# Mutating a minibinder against a neurocalcin homolog

The target is neurocalcin homolog isoform X1 from Lineus longissimus.

Target sequence: MGSRLTKRKMGGEGSKISPKDLKDVKANTEFDSKEIKTWYKDFSQSCPEGKLGKKEMAMMFTNLFPDGDPDTFTENVFRTYDTNGDGSVDFREFMIGISVTSRGSFDEKLKWAFELYDQDNNGSISKEEAIDIITAVQKMHGTAEQSPGELVDKMFESFDLNKDGKLSKEEFIEGSRKDPSFTKMLEW

Starting binder sequence: QNAAIIFLFLFFSPPDELVRKFIIYLLVIARYESDDDDDDDEERKKLYKKAKKEVKKLKKKIEKYLQ

Predicted complex (target, then binder):
């Protein structure tokens, strides 16, 4: 009885976001209600299951960078958006991810970049992790003018104060504020 | 060089309306290409062709904006 009744609540929804979900997304992003409603309409039409898969995100990046191989970079970006780790990005996660990467303060974007680099989520960036991400960016763009290893060595020389070949979150953020070269490597 | 601008699009935003249109059209393309095996739906095919065309235009606008 009860479970059947709850299953039937979908009959009148259409493509409009619920007031509860609108309030939740508004509270957790830099978007206003009008923007969220517009995004929801477009997202729902594009993803009728209400979720974006890893394969779909990879196809988006492939269409952006047709001359390169963006697959490795895409996997890392997807990991940062899929915050509940269920293998898909729902509308809430999608909007939070877009909000951080497009409208976040400089510090918020650097925190996201740290999460992108910290692939095993152990709270520090190893030289290998940094090399892997820079390599993935170069593969995505289809160019490799400067060695990732040399770029990472130069950055760690400046940022890695205890010489253990790792950057803490704080070292990464403070180093990136003082030395824009690391931020430029994300631009290219 | 132009590929780097699209990465900046995701990280160092151009205008918000341009961002939304770009991402949504990329979603349309990605969905169509991932399951278009039996698609006789002319409406989906028209939307796909429109999305491909619009992404090319938006890509050029984004590149110009960030250069």
């Amino acid at each position: 009885m009860g479970s059947r009744l709850t299953k039937r609540k979908m009959g009148g929804e259409g493509s409009k976001i619920s007031p509860k979900d609108l309030k939740d997304v508004k509270a957790n992003t830099e978007f206003d209600s009008k923007e969220i409603k517009t995004w929801y309409k477009d997202f729902s039409q594009s993803c009728p299951e209400g979720k974006l898969g890893k394969k779909e995100m990879a196809m988006m990046f492939t269409n952006l960078f047709p001359d390169g191989d963006p697959d490795t970079f895409t996997e890392n970006v997807f990991r940062t958006y899929d915050t509940n780790g269920d293998g898909s990005v729902d509308f809430r996660e999608f909007m939070i991810g877009i909000s951080v990467t497009s409208r976040g303060s400089f510090d918020e974007k650097l925190k996201w970049a740290f999460e992108l680099y910290d692939q095993d989520n152990n709270g520090s960036i190893s030289k290998e992790e940094a090399i892997d991400i820079i390599t993935a960016v170069q593969k995505m763009h289809g160019t490799a003018e400067q060695s990732p290893g040399e770029l990472v060595d130069k950055m760690f020389e400046s940022f890695d104060l205890n010489k253990d070949g790792k950057l803490s979150k704080e070292e990464f953020i403070e180093g990136s504020r003082k030395d824009p070269s690391f931020t430029k490597m994300l631009e290219w | 060089q132009n590929a780097a601008i699209i990465f900046l699009f995701l990280f160092f935003s151009p205008p918000d309306e341009l961002v939304r249109k770009f991402i949504i059209y990329l979603l349309v393309i990605a969905r169509y290409e991932s399951d278009d095996d039996d698609d006789d739906d002319e409406e989906r095919k028209k939307l796909y062709k429109k999305a491909k065309k619009e992404v090319k235009k938006l890509k050029k606008k984004i590149e110009k904006y960030l250069q």

Every structure and binding effect described here is a computational prediction rather than a measurement.

## Leu6, Ile10, Ile27 and Met31

What happens when the binder takes leucine in place of Ile6, isoleucine in place of Leu10 and Leu27, and methionine in place of Arg31? On the target, Ile6 meets Phe65, Leu27 rests against Ser46, Cys47, Leu52 and Met60, and the other two make only glancing contact.

This candidate is predicted to improve binding and becomes the baseline. Leu6 reaches the target's Phe73, Ile10 its Trp112, Ile27 its Phe43 and Phe94, and Met31 its Cys47 and Glu56. Fuller hydrophobic contact probably helps, though no single mutation can be credited.

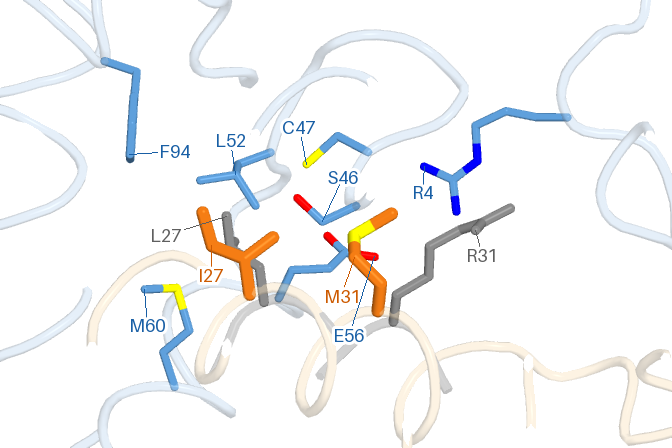
Isoleucine in place of Leu27 and methionine in place of Arg31 (old side chains gray, new orange), with target residues including Cys47, Leu52, Glu56 and Phe94 in blue. Here and below, any dashes link polar atoms that lie close in one sampled model; a bond that most other predictions lack is treated as absent in the text.

## Histidine in place of Glu33

Can histidine do the job of the binder's Glu33, which lies against the target's Met59 and hydrogen-bonds to its Asn63?

The calculation disfavors it, so Glu33 stays. The binder shifts, and histidine keeps the methionine contact but loses the hydrogen bond, plausibly because its ring cannot position a polar atom as glutamate does.

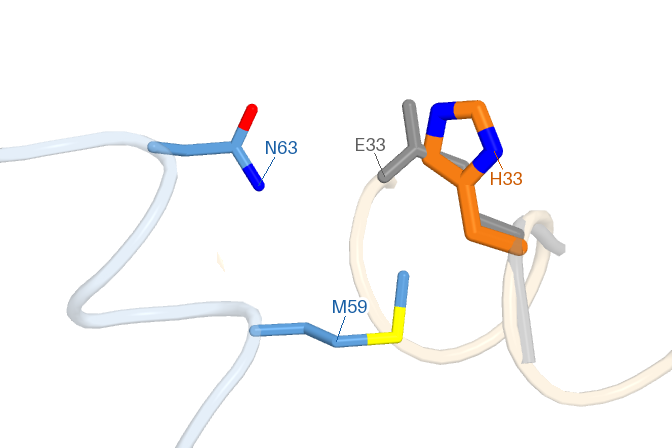
Histidine in place of Glu33, with the target's Met59 and Asn63.

## Leucine in place of Phe22

The binder's Phe22 leans on the target's Leu64. What does a smaller, nonaromatic side chain do here?

The candidate is superior by the score, and Leu22 joins the baseline. It still meets the target's Leu64, while the binder resettles and its Leu26 gains contact with the target's Asn63. Less bulk may let the helix seat more comfortably.

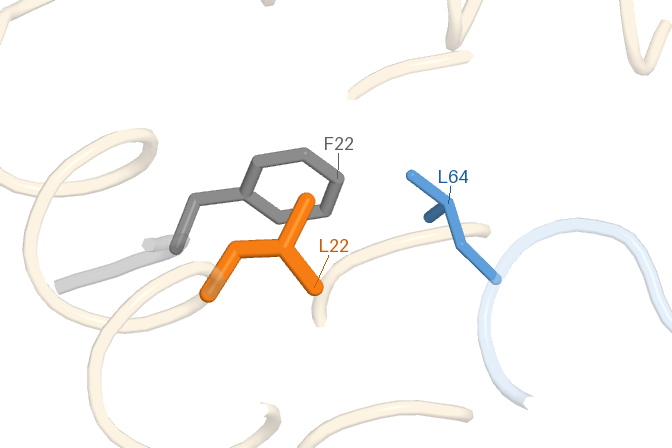
Leucine in place of Phe22, with the target's Leu64.

## Methionine in place of Phe11

How does flexible methionine compare with the binder's Phe11, whose ring touches the target's Leu186?

The calculation finds little difference, and the baseline stands. In a shifted arrangement, Met11 contacts the target's Thr101 and Trp112, and its backbone hydrogen-bonds to that threonine. One set of contacts seems to substitute for another.

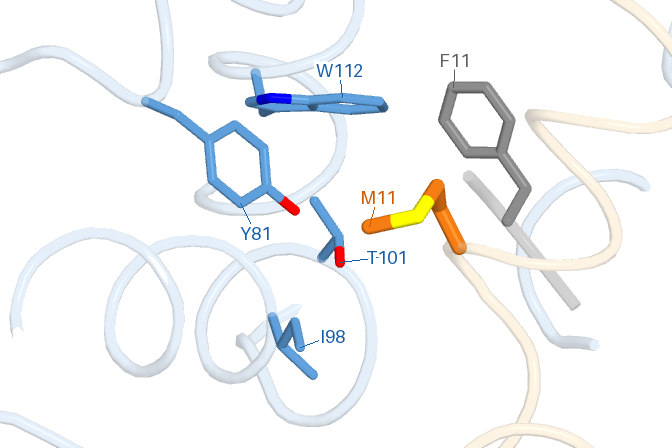
Methionine in place of Phe11, the old binder overlaid on the new pose, with the target's Tyr81, Ile98, Thr101 and Trp112.

## Leucine in place of Ile10, glutamate in place of Asp16

The binder's Ile10 touches the target's Trp112, while Asp16 forms a salt bridge with the target's Arg103, close to the like charge of its Glu35. What comes of changing both?

The pair is about level by the score, and neither mutation is kept. Leu10 only grazes the target's Thr101, whereas Glu16 keeps the bridge and lies along the arginine. Preserved charge and hydrophobic character may explain the tie.

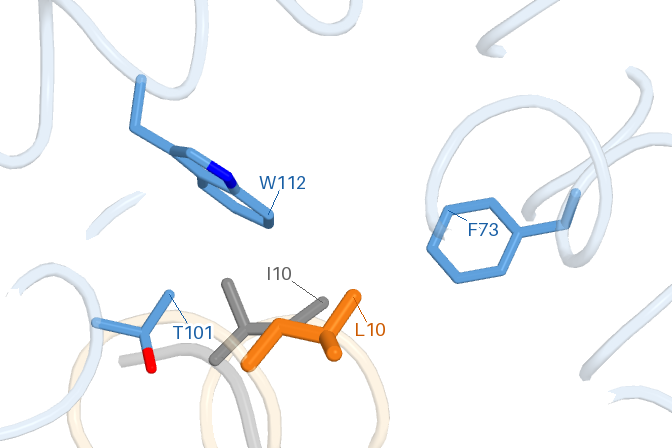
Leucine in place of Ile10, with the target's Phe73, Thr101 and Trp112.

## Glutamate in place of Asp16

What does lengthening the binder's Asp16, partner of the target's Arg103, do on its own?

Predicted binding is essentially unchanged, so aspartate remains. Glu16 holds the salt bridge and adds contact with the arginine, but sits near the target's Glu35. Either acid apparently serves, which suggests that restoring Leu10 also mattered little in the previous candidate.

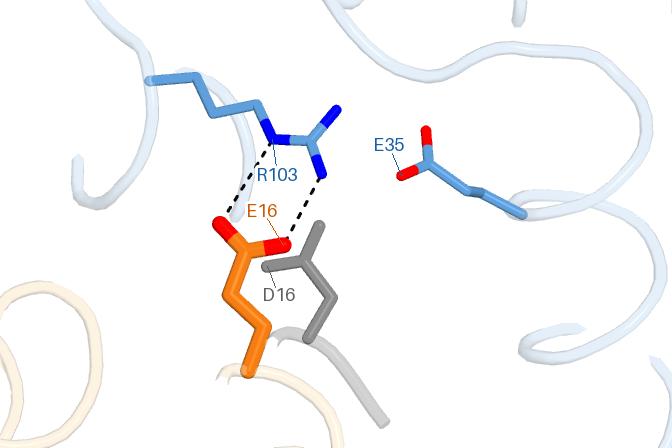
Glutamate in place of Asp16, with the target's Glu35 and Arg103.

## Proline in place of Lys59

From the binder's third helix, Lys59 touches the target's Leu64 and hydrogen-bonds to its backbone. How does proline fare here?

This candidate is expected to be a weaker binder and is set aside. Pro59 hardly reaches the leucine, and a new hydrogen bond from the binder's Lys52 to the target's Asn63 evidently fails to compensate. Proline has no donor to replace lysine's, and may also distort the helix.

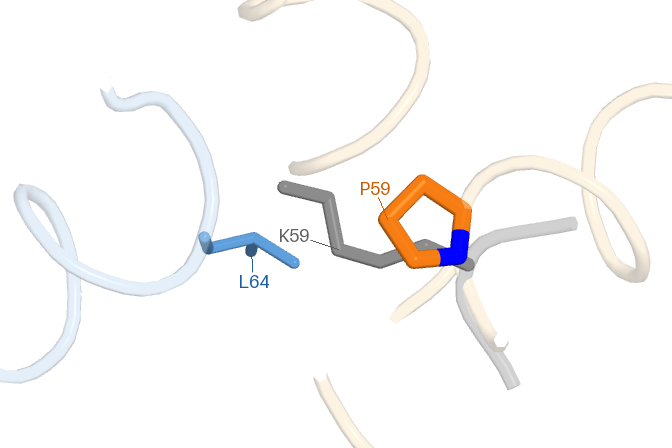
Proline in place of Lys59, the old binder overlaid on the new pose, with the target's Leu64.

## Alanine in place of Leu26

The binder's Leu26 spans the target's Met60, Asn63 and Leu64. What if it shrinks to a methyl group?

The mutation is predicted to impair binding, and leucine is retained. Ala26 still touches the target's Met60 and Leu64 but no longer its Asn63. Alanine probably buries too little of this largely nonpolar patch.

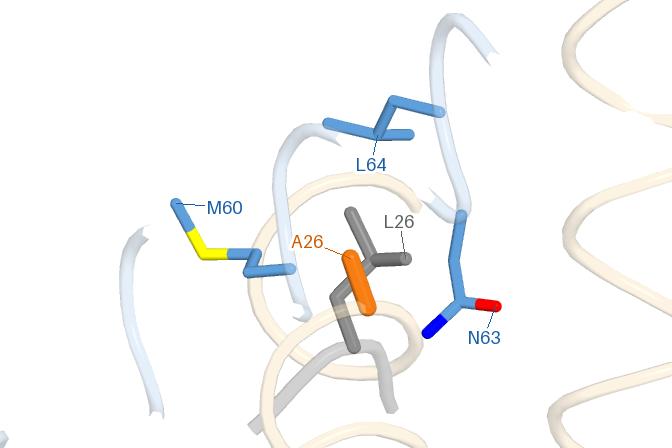
Alanine in place of Leu26, with the target's Met60, Asn63 and Leu64.

## Histidine in place of Ile29, alanine in place of Met31

The binder's Ile29 rests on the target's Asn63, and Met31 on its Cys47 and Glu56. What follows when one becomes more polar and the other smaller?

The candidate is far inferior by the score and is dropped. No reliable bound arrangement emerges, so there are no new contacts to interpret. Lost nonpolar contact is a possible cause, but either mutation, or both, could be responsible.

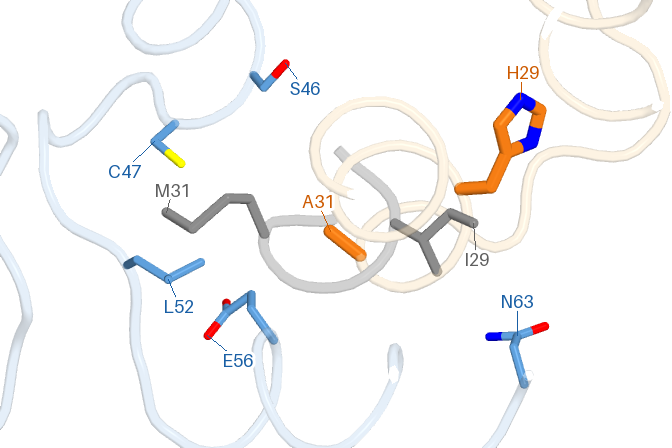
Histidine in place of Ile29 and alanine in place of Met31, with target residues including Cys47, Glu56 and Asn63.

## Tryptophan in place of Phe11

The binder's Phe11 still sits against the target's Leu186. What would a larger ring do?

The calculation has no clear preference, and phenylalanine stays. The binder moves, bringing Trp11 against the target's Phe106, Thr183 and Glu187. Taken with the methionine result, this suggests a site that accommodates large hydrophobic groups of quite different shapes.

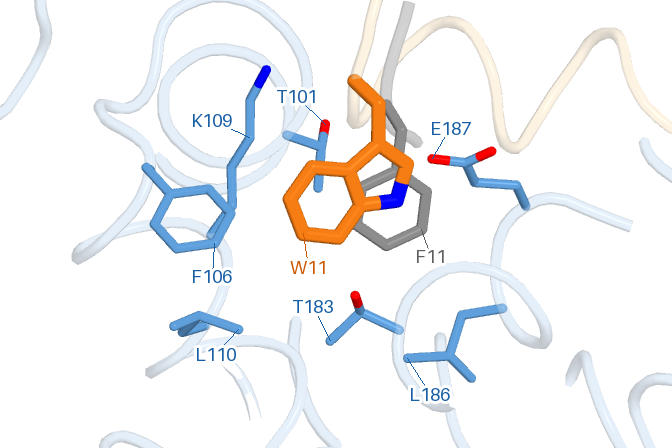
Tryptophan in place of Phe11, with target residues including Phe106, Thr183, Leu186 and Glu187.

## Serine in place of Ala4, isoleucine in place of Phe9

In the baseline, the binder's Ala4 has no consistent partner and Phe9 only brushes the target's Thr101. What is the effect of mutating both?

The calculation strongly favors this candidate, which becomes the baseline. Ser4 hydrogen-bonds to the backbone of the target's Trp188, while Ile9 remains marginal. As the binder shifts, its Ile10 gains the target's Trp188, and its Phe11 the target's Phe106. The serine may anchor the first helix, or losing the ring may let it settle; neither mutation is tested alone.

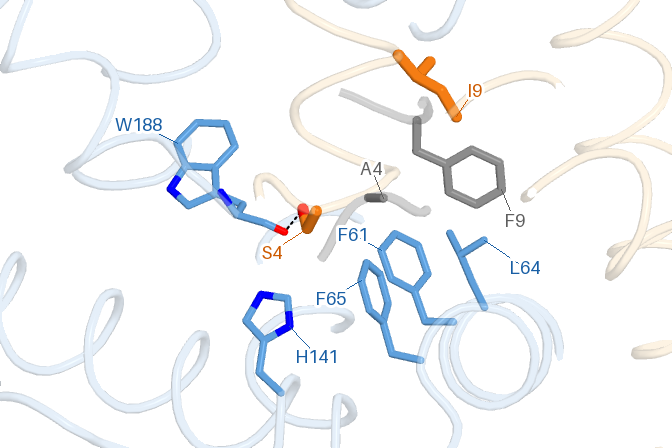
Serine in place of Ala4 and isoleucine in place of Phe9, with target residues including Phe65, His141 and Trp188.

## Serine in place of Ile24

The binder's Ile24 lies against the target's Trp39 and Asp42. How does a small polar residue compare?

A much weaker binder is expected, so Ile24 is kept. Ser24 gives up both contacts and makes a backbone hydrogen bond to the target's Ser46. The binder also shifts, and its Ser4 and Ile10 lose the target's Trp188. Isoleucine's fit against the target's Trp39 may help position the whole interface.

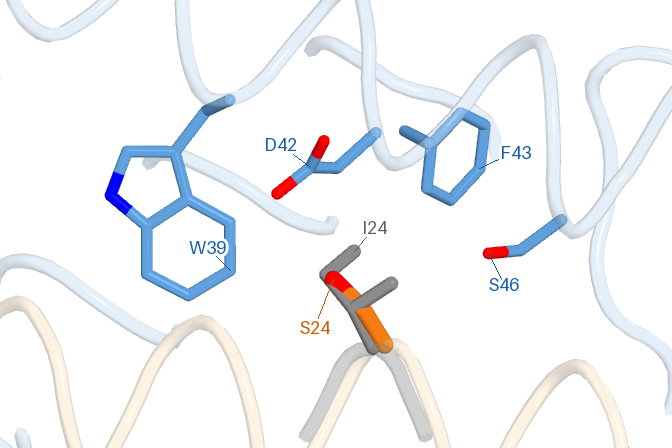
Serine in place of Ile24, with the target's Trp39, Asp42, Phe43 and Ser46.

## Glycine in place of Ala30

What is the methyl group of the binder's Ala30 worth, where it meets the target's Glu56 and Met59?

Removing it leaves predicted binding much the same, and the baseline holds. Gly30 only skims those residues, while the binder's Ser34 trades contact with the target's Met59 for a backbone hydrogen bond to its Lys55. The methyl's contribution seems small or easily offset.

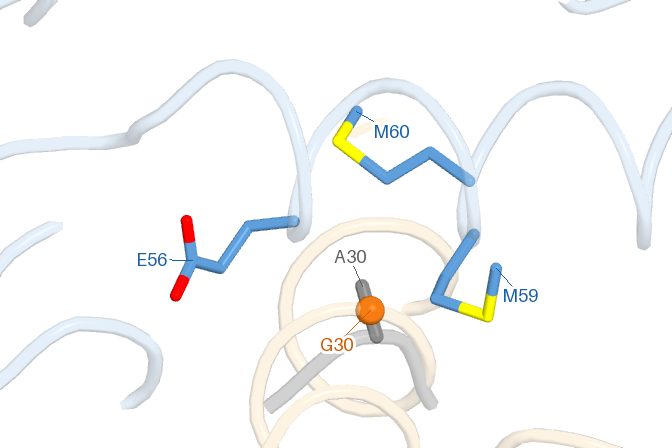
Glycine in place of Ala30, with the target's Glu56, Met59 and Met60.

## Tyr7, Ile8, Ala34 and Arg53

What about tyrosine in place of Phe7, isoleucine in place of Leu8, alanine in place of Ser34 and arginine in place of Lys53? On the target, Phe7 touches Leu186 and Glu187, and Ser34 touches Lys55 and Met59 and hydrogen-bonds to Glu56. The binder's Leu8 and Lys53 have no regular partners.

The set is neither favored nor disfavored, and is not carried forward. Tyr7 keeps only the target's Leu186, Ala34 loses its Glu56, and Ile8 and Arg53 remain unengaged. The lost contacts appear dispensable, although opposing effects could cancel.

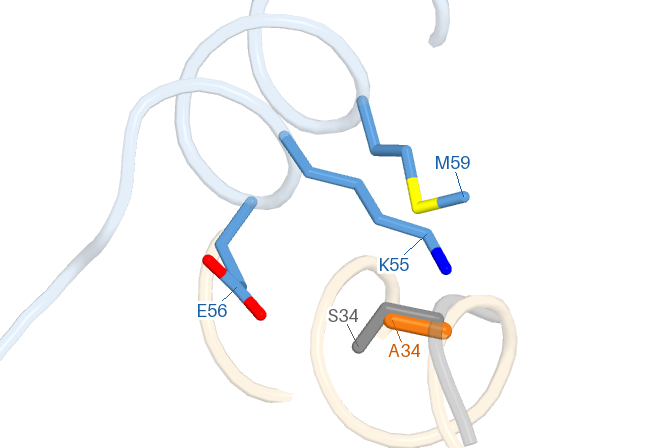
Alanine in place of Ser34, with the target's Lys55, Glu56 and Met59.

## Gly4, Phe22, Val23 and Leu24

What results from glycine in place of Ser4, phenylalanine in place of Leu22, valine in place of Ile23 and leucine in place of Ile24? On the target, Ser4 hydrogen-bonds to Trp188, Leu22 meets Leu64, Ile23 touches Trp39 and Phe94, and Ile24 touches Trp39 and Asp42.

Together they are predicted to impair binding greatly, and the baseline stays. Gly4 loses the hydrogen bond and Val23 loses the target's Trp39, though Leu24 adds its Phe43 and Phe94. Phe22 reverses an earlier gain and probably contributes, but the group's effect cannot be apportioned.

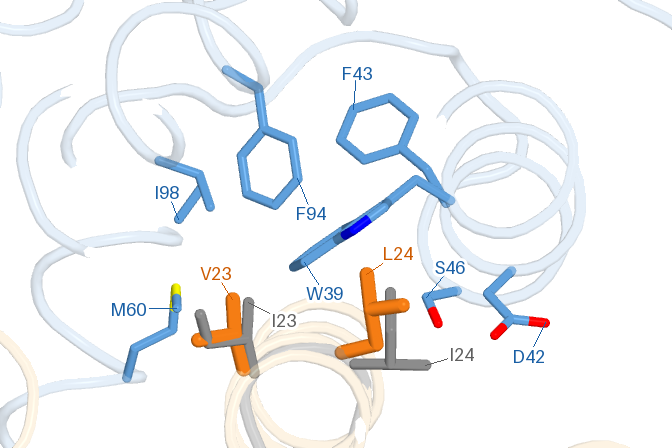
Valine in place of Ile23 and leucine in place of Ile24, with target residues including Trp39, Asp42, Phe43 and Phe94.

## What this target wants

The best design is the candidate that introduces Ser4 and Ile9, and it also carries Leu6, Ile10, Leu22, Ile27 and Met31. It is far superior to the start by the score, with a confidently predicted interface.

Final binder sequence: QNASILFLIIFFSPPDELVRKLIIYLIVIAMYESDDDDDDDEERKKLYKKAKKEVKKLKKKIEKYLQ

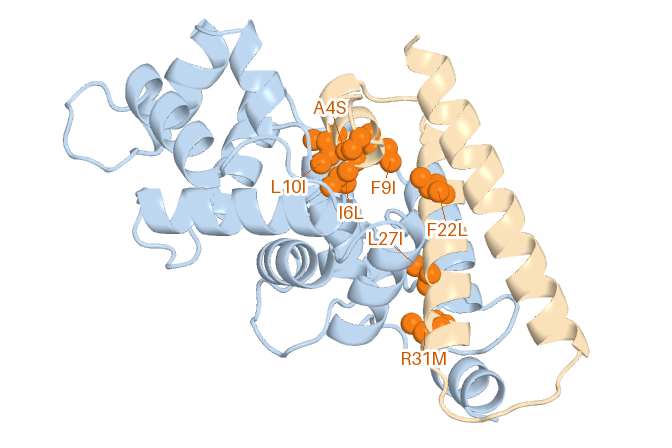
The final complex, with the target pale blue, the binder pale orange and side chains that differ from the start as orange spheres.

The predictions favor an aliphatic face on the binder's second helix: isoleucines at 23, 24 and 27 against the target's Trp39, Phe43 and Phe94, and leucines at 22 and 26 against its Leu64, flanked by Ile29 and Met31. On the first helix, they favor hydrophobic residues at 6, 7, 10 and 11, facing the target's Phe73, Leu186, Trp112 and Phe106, with latitude at 11. Ser4 and Ile9 are favored as a pair.

The favored design also pairs the binder's Glu33 with the target's Asn63, Lys59 with the backbone of its Leu64, and Asp16 with its Arg103, where glutamate does about as well. A salt bridge from the binder's Arg20 to the target's Asp42 is present but untested.

The calculations argue against serine at binder position 24, alanine at 26, phenylalanine at 22, histidine at 33, proline at 59, and His29 combined with Ala31. A new contact alone is no sign of a predicted gain, since several disfavored candidates make one.